# Antibody Fv design against a DUF4265 domain-containing protein

The target was a DUF4265 domain-containing protein from Micrococcaceae.

Target sequence: MVKISDNRFFVYFRRGAAGIVDAREALAIHDLSTAEVGDESFSVVAEGLSFQVWLDESAQAADQARIAAEDSGIAALAACDTRFLVEVADLPAALDEINTMMELQGALQDACNGFLVLAWNGGVVEPWDVSS

Starting Fv, numbered sequentially along each chain: VH: QVQLQQSGAELVRPGTSVKMSCKAAGYTSTAFRMGWIKQRPGHGLEWIGDIYPRTGNTNYNEKFKVKATLTADTSSVTAYMQLSSLTSEDSAIYYCTRPVTGFFHYWGQGTLVTVSA VL: DIVMTQSPSSLAMSVGQKVTLSCKSSQSLVNEYTGAKYLAWYQQKPGQSPKMLVYFASNRASGVPDRFIGSGSGTDFTLTISSVQAEDLADYFCQQAKKKPVTFGAGTKLELK

All structures and binding effects described here were predicted by computation, and none was measured in the laboratory.

## Round 1

The VH Arg33→Tyr variant lost much of its predicted binding strength against the starting design. In CDR-H1, the arginine had rested against target Trp128 and formed a salt bridge with target Asp129. Tyrosine cannot supply that charge, but the variant could not be placed reliably on the target, leaving the cause uncertain.

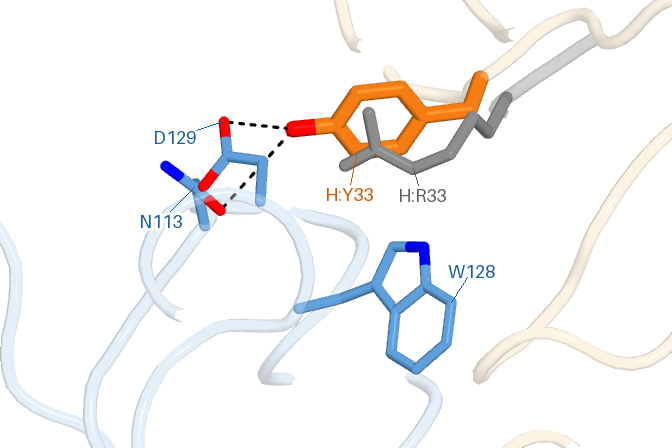
VH Arg33→Tyr near target Asn113, Trp128 and Asp129, with the old side chain gray, the new one orange and target residues blue. In every panel, a dashed line is a polar contact in that particular model; some don't hold up in repeat predictions, and the text doesn't count them.

## Round 2

Carrying VH Arg33→Asn + VH Arg54→His, the binder was severely impaired in predicted binding, and no dependable complex emerged. The changes removed the arginines that had paired with target Asp129 (from position 33) and target Asp22 and Glu25 (from position 54). Losing positive charge against these acidic residues probably hurt.

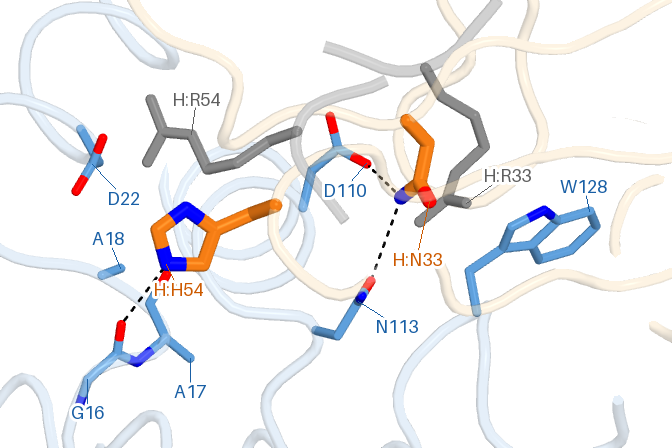
VH Arg33→Asn + VH Arg54→His, with target residues including Asp22, Asp110 and Trp128.

## Round 3

When VH Ala31→His + VL Lys100→Trp were made, computed binding fell sharply. The alanine had sat at the edge of the target helix bearing Asp22 and Glu25, while the lysine had lain against target Trp128 and hydrogen-bonded to its backbone. Either ring may have been too bulky, but the variant's placement was too uncertain to tell.

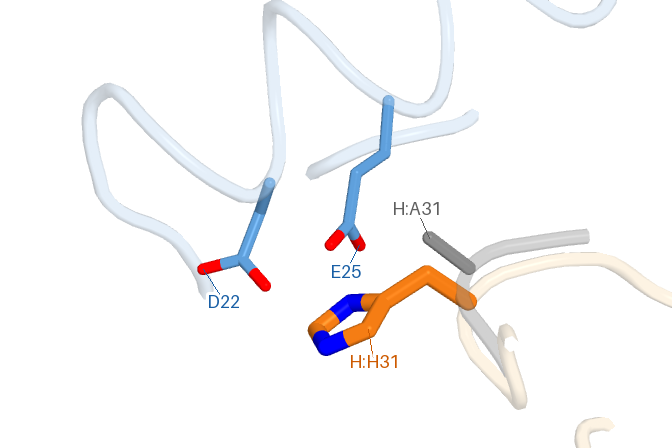
VH Ala31→His beside target Asp22 and Glu25, with the variant laid onto the earlier design's pose.

## Round 4

The modelled interaction of the VH Tyr52→Leu variant was far weaker, so the starting sequence remained the working design. This CDR-H2 tyrosine had hydrogen-bonded to the backbone of target Asp110 and Ala111. Leucine lacks both the hydroxyl and the flat ring, and without a trustworthy structure either loss could have been responsible.

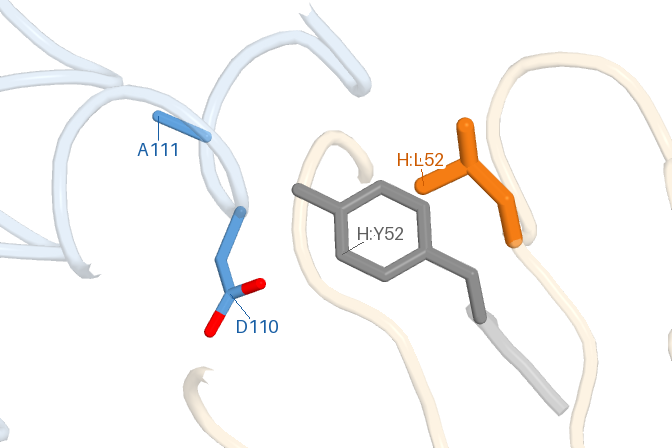
VH Tyr52→Leu beside target Asp110 and Ala111.

## Round 5

With VH Pro99→Gln + VH Thr101→Ser, the binder improved in predicted binding and became the working design. In CDR-H3, the proline had made no lasting target contact, whereas glutamine lightly brushed target Asp110 and Trp128. The threonine had packed against target Gly106, while serine only grazed that residue and Asp110. Such faint contacts hardly explained the gain, though the pair may have let the loop settle more comfortably.

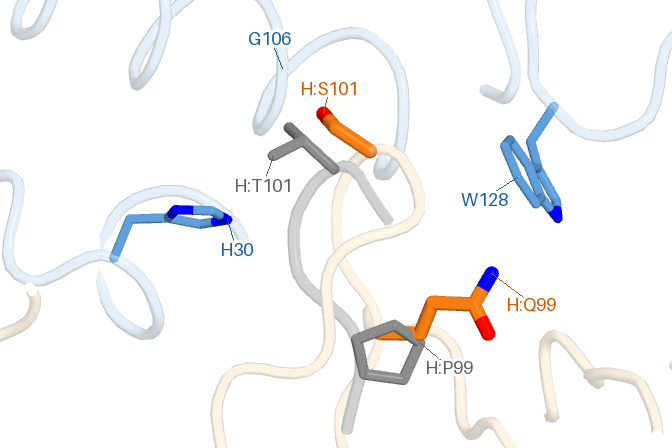
VH Pro99→Gln + VH Thr101→Ser near target His30, Gly106 and Trp128.

## Round 6

After VH Tyr27→Phe + VH Ser29→Asn, expected binding stayed about level, and the pair was not kept. Phenylalanine lost the tyrosine's marginal contact with target Ile29. Asparagine still leaned on target Glu25 but lacked the serine's hydrogen bond, suggesting that this CDR-H1 bond was dispensable.

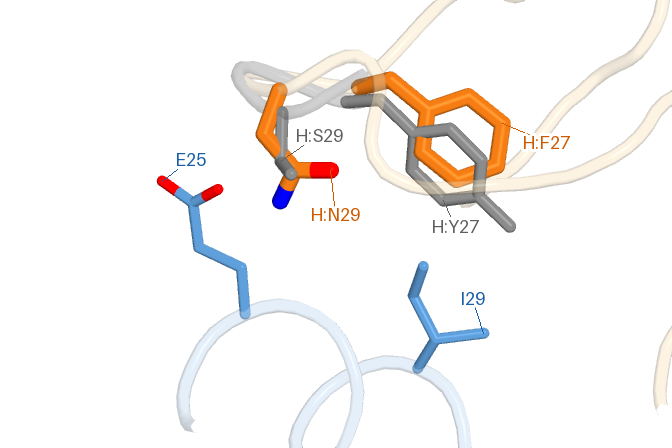
VH Tyr27→Phe + VH Ser29→Asn beside target Glu25 and Ile29.

## Round 7

The VH Tyr52→Ser + VL Tyr33→Ser variant lost a great deal of computed strength against the working design. VH Ser52 gave up the tyrosine's packing and hydrogen bond at target Asp110. In CDR-L1, Ser33 kept its main-chain hydrogen bond to target Asn121 but no longer covered target Gly123. Lost aromatic packing was a plausible cause, although the cost could not be divided between the sites.

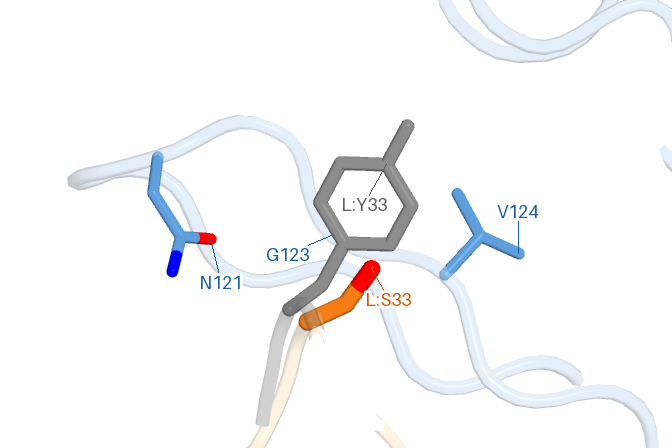
VL Tyr33→Ser beside target Asn121, Gly123 and Val124.

## Round 8

Carrying VH Arg33→His + VH Tyr52→Phe, the binder was improved in modelled binding, and both changes were carried forward. Histidine stayed against target Trp128 and replaced the salt bridge with hydrogen bonds to target Asp110 and Asp129. Phenylalanine lost the tyrosine's hydrogen bond and only skimmed the target. Elsewhere, VH Arg98 gained a salt bridge to target Asp110.

Neither change could be credited alone. Since phenylalanine was tolerated at VH position 52 while the leucine and serine variants fared badly, the ring appeared to matter more than the hydroxyl.

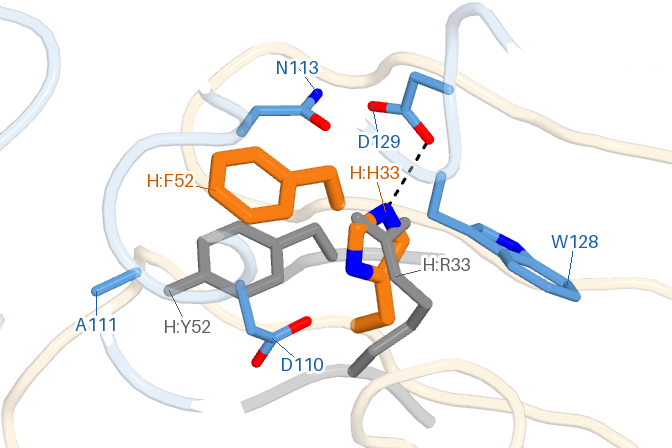
VH Arg33→His + VH Tyr52→Phe among target Asp110, Ala111, Trp128 and Asp129.

## Round 9

Making VH Tyr27→Trp + VH Tyr106→Leu lowered predicted binding. Position 27 traded packing against target Glu25 for target Ile29, while the leucine in CDR-H3 lost the tyrosine's contact with that same isoleucine. The bonds from VH His33 and VH Arg98 to target Asp110 also disappeared, so part of the cost may have arisen away from the changed sites.

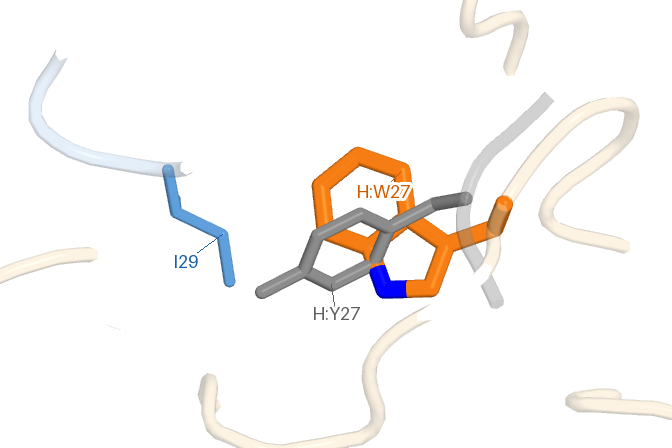
VH Tyr27→Trp beside target Ile29, with the old binder laid onto the new pose.

## Round 10

The VH Asp50→Ser + VH Arg98→His variant roughly matched the working design's predicted strength and was not adopted. Serine lost a hydrogen bond to target Trp128 but removed a negative charge close to target Asp129. Histidine stayed against target Ile29 without the arginine's salt bridge to target Asp110. Relief of repulsion may have offset the lost bonds.

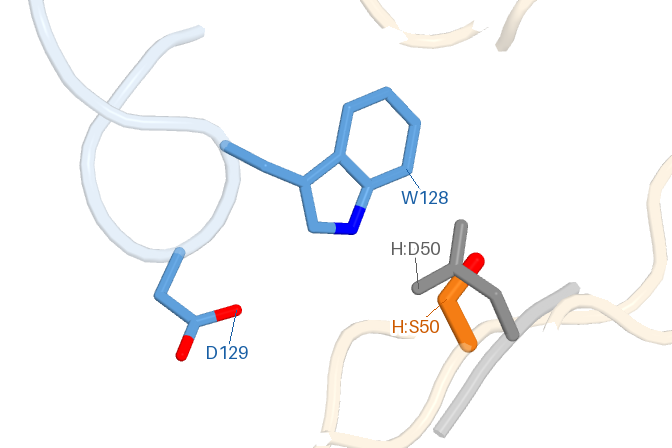
VH Asp50→Ser beside target Trp128 and Asp129.

## Round 11

With VH Val100→Ile, the binder was essentially unchanged in computed binding, so valine stayed. This CDR-H3 valine had rested on target Asp110, and the larger isoleucine also reached target Ile29 and His30. Extra hydrophobic contact apparently offered little in this partly polar patch.

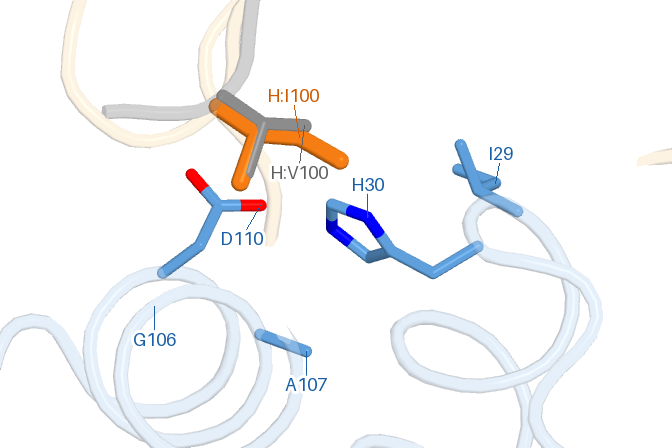
VH Val100→Ile among target Ile29, His30 and Asp110.

## Round 12

When VH Asn59→Phe + VH Val100→His were introduced, modelled binding dropped steeply. Phenylalanine in CDR-H2 could not keep the asparagine's hydrogen bond to target Asp129. Histidine formed hydrogen bonds to target His30 and Asp110, but the binder shifted, and VH Thr28 and VH Ser29 lost their bonds to target Glu25. Added bulk at either site may have caused the movement.

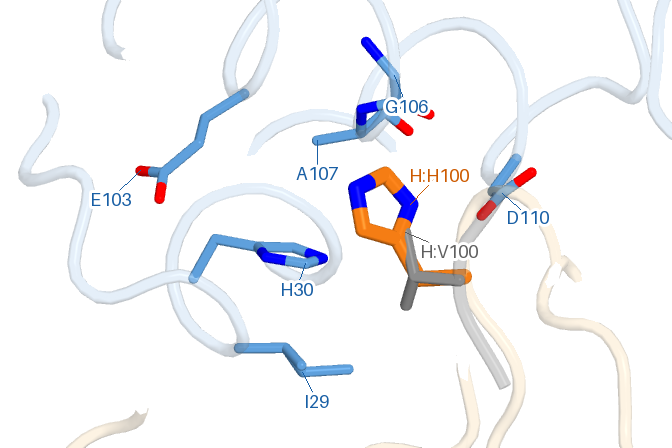
VH Val100→His among target Ile29, His30, Glu103 and Asp110.

## Round 13

The VH Val100→Ser variant gained predicted strength over the working design and replaced it. Serine exchanged the valine's packing against target Asp110 for a hydrogen bond to target His30, and VH Ser29 gained packing against target Glu25. A small polar group seemed to suit this site, offering a bond that valine and isoleucine could not, without the bulk of histidine.

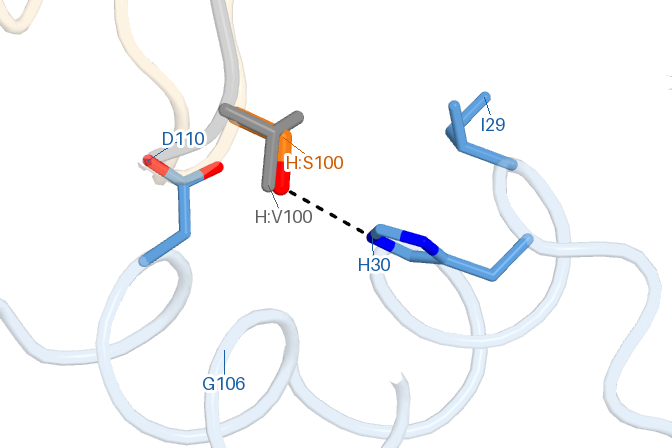
VH Val100→Ser among target Ile29, His30, Gly106 and Asp110.

## Round 14

Carrying VH His33→Ile, the binder was impaired in expected binding. Isoleucine lay against target Asp110 and Trp128 but could not reproduce the histidine's hydrogen bonds to target Asp110 and Asp129. New bonds from CDR-H3 to target Asp110 did not compensate, suggesting that packing alone was insufficient between these carboxylates.

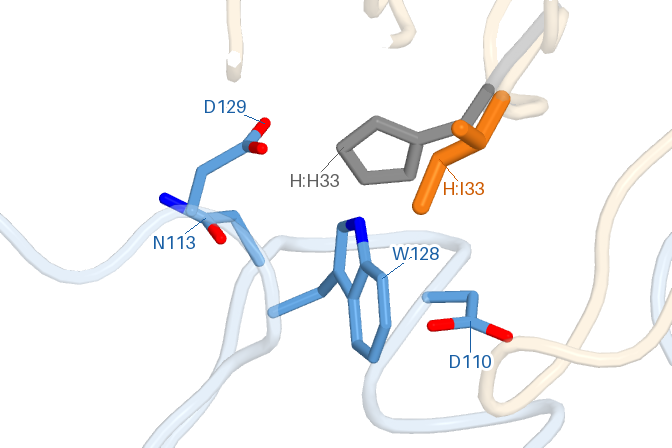
VH His33→Ile near target Asp110, Asn113, Trp128 and Asp129.

## Round 15

After VH His33→Lys + VL Ala97→Val, predicted binding fell far below that of the working design. Lysine formed a salt bridge with target Asp129 and a hydrogen bond to target Asn113, but lacked the histidine's bond to target Asp110. In CDR-L3, valine packed against target Trp128, which alanine had scarcely reached. These mostly favorable-looking contacts did not explain so large a drop, though losses elsewhere, including the bond from VL Tyr55 to target His30, may have contributed.

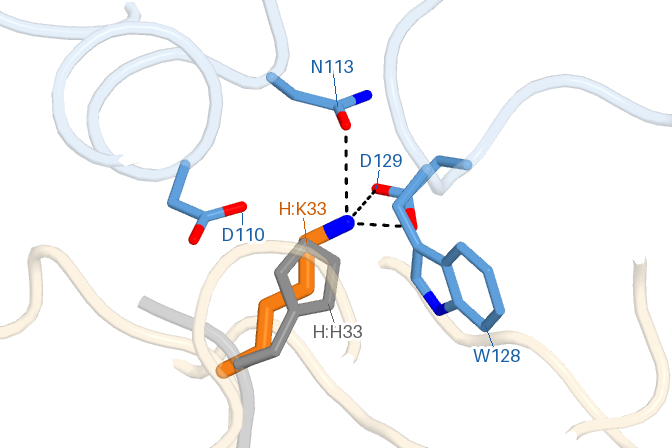
VH His33→Lys near target Asp110, Asn113, Trp128 and Asp129.

## Round 16

The VL Ser62→Gly variant kept about the same computed strength and was not carried forward. The CDR-L2 serine's hydrogen bond to target Asp31 disappeared, while target Asp110 switched its hydrogen bonding from VH His33 to VH Ser100 and VH Ser101. Either the lost VL bond mattered little or the rearrangement made up for it.

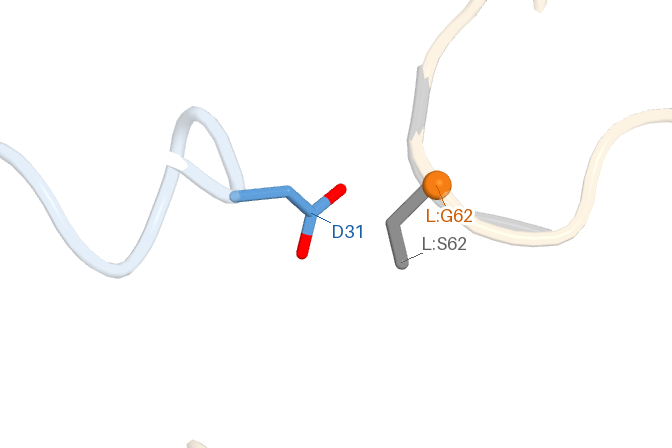
VL Ser62→Gly beside target Asp31.

## Round 17

With VH Ala31→Trp + VH Asn59→Leu, the binder was greatly impaired in predicted binding. Alanine had fitted against target Asp22 and Ala111, whereas tryptophan found no stable contact, and neighboring CDR-H1 residues lost bonds to target Asp22 and Glu25. Leucine traded the asparagine's hydrogen bond to target Asp129 for packing against target Trp128. Excess bulk at position 31, lost polarity at position 59, or both could have been responsible.

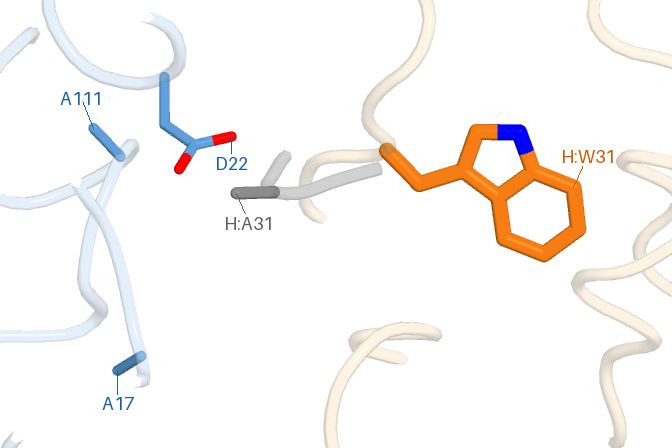
VH Ala31→Trp near target Ala17, Asp22 and Ala111.

## Final design

The best design came from round 13 and carried VH Arg33→His + VH Tyr52→Phe + VH Pro99→Gln + VH Val100→Ser + VH Thr101→Ser, with VL unchanged. It was predicted to bind far better than the start, and its interface was modelled with confidence.

Final sequence: VH: QVQLQQSGAELVRPGTSVKMSCKAAGYTSTAFHMGWIKQRPGHGLEWIGDIFPRTGNTNYNEKFKVKATLTADTSSVTAYMQLSSLTSEDSAIYYCTRQSSGFFHYWGQGTLVTVSA VL: DIVMTQSPSSLAMSVGQKVTLSCKSSQSLVNEYTGAKYLAWYQQKPGQSPKMLVYFASNRASGVPDRFIGSGSGTDFTLTISSVQAEDLADYFCQQAKKKPVTFGAGTKLELK

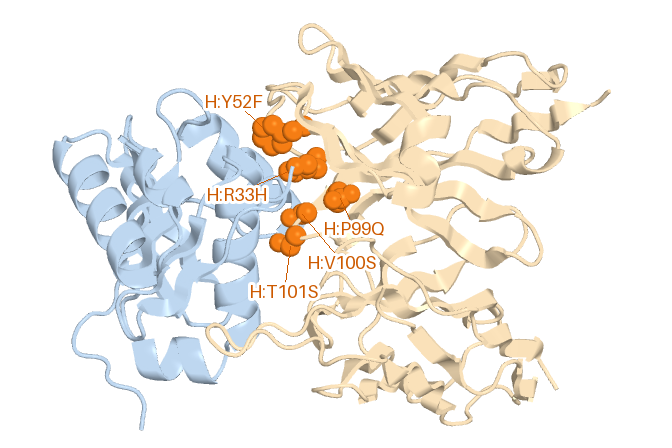
The whole final complex, with the target pale blue, the binder pale orange and side chains that differ from the start as orange spheres.

## What the predictions favored

Around target Asp110, Trp128 and Asp129, the predictions favored packing combined with hydrogen bonding. The best combination had histidine at VH 33, an aromatic ring at VH 52, asparagine at VH 59 and lysine at VL 100. In CDR-H3, they favored a small polar serine at VH 100, bonded to target His30, flanked by the jointly introduced VH Gln99 and VH Ser101.

Along the target helix bearing Asp22, Glu25 and Ile29, the favored design kept a small VH Ala31, a positive VH Arg54 and an aromatic VH Tyr106, while VL Tyr33 covered target Gly123. These residues were changed only in pairs, so their individual importance remained an inference. VL Tyr55, Phe56 and Asn59 supplied aromatic and polar contacts to target Asn99, Met102 and Glu103, but were never varied.

The predictions argued against tyrosine or isoleucine at VH 33 and against removing the ring at VH 52. Less directly, they disfavored asparagine or lysine at VH 33, bulky rings at VH 31 and hydrophobic replacements at VH 59. On this acidic surface, they favored well-fitted polar side chains, and neither added positive charge nor added hydrophobic contact guaranteed a gain.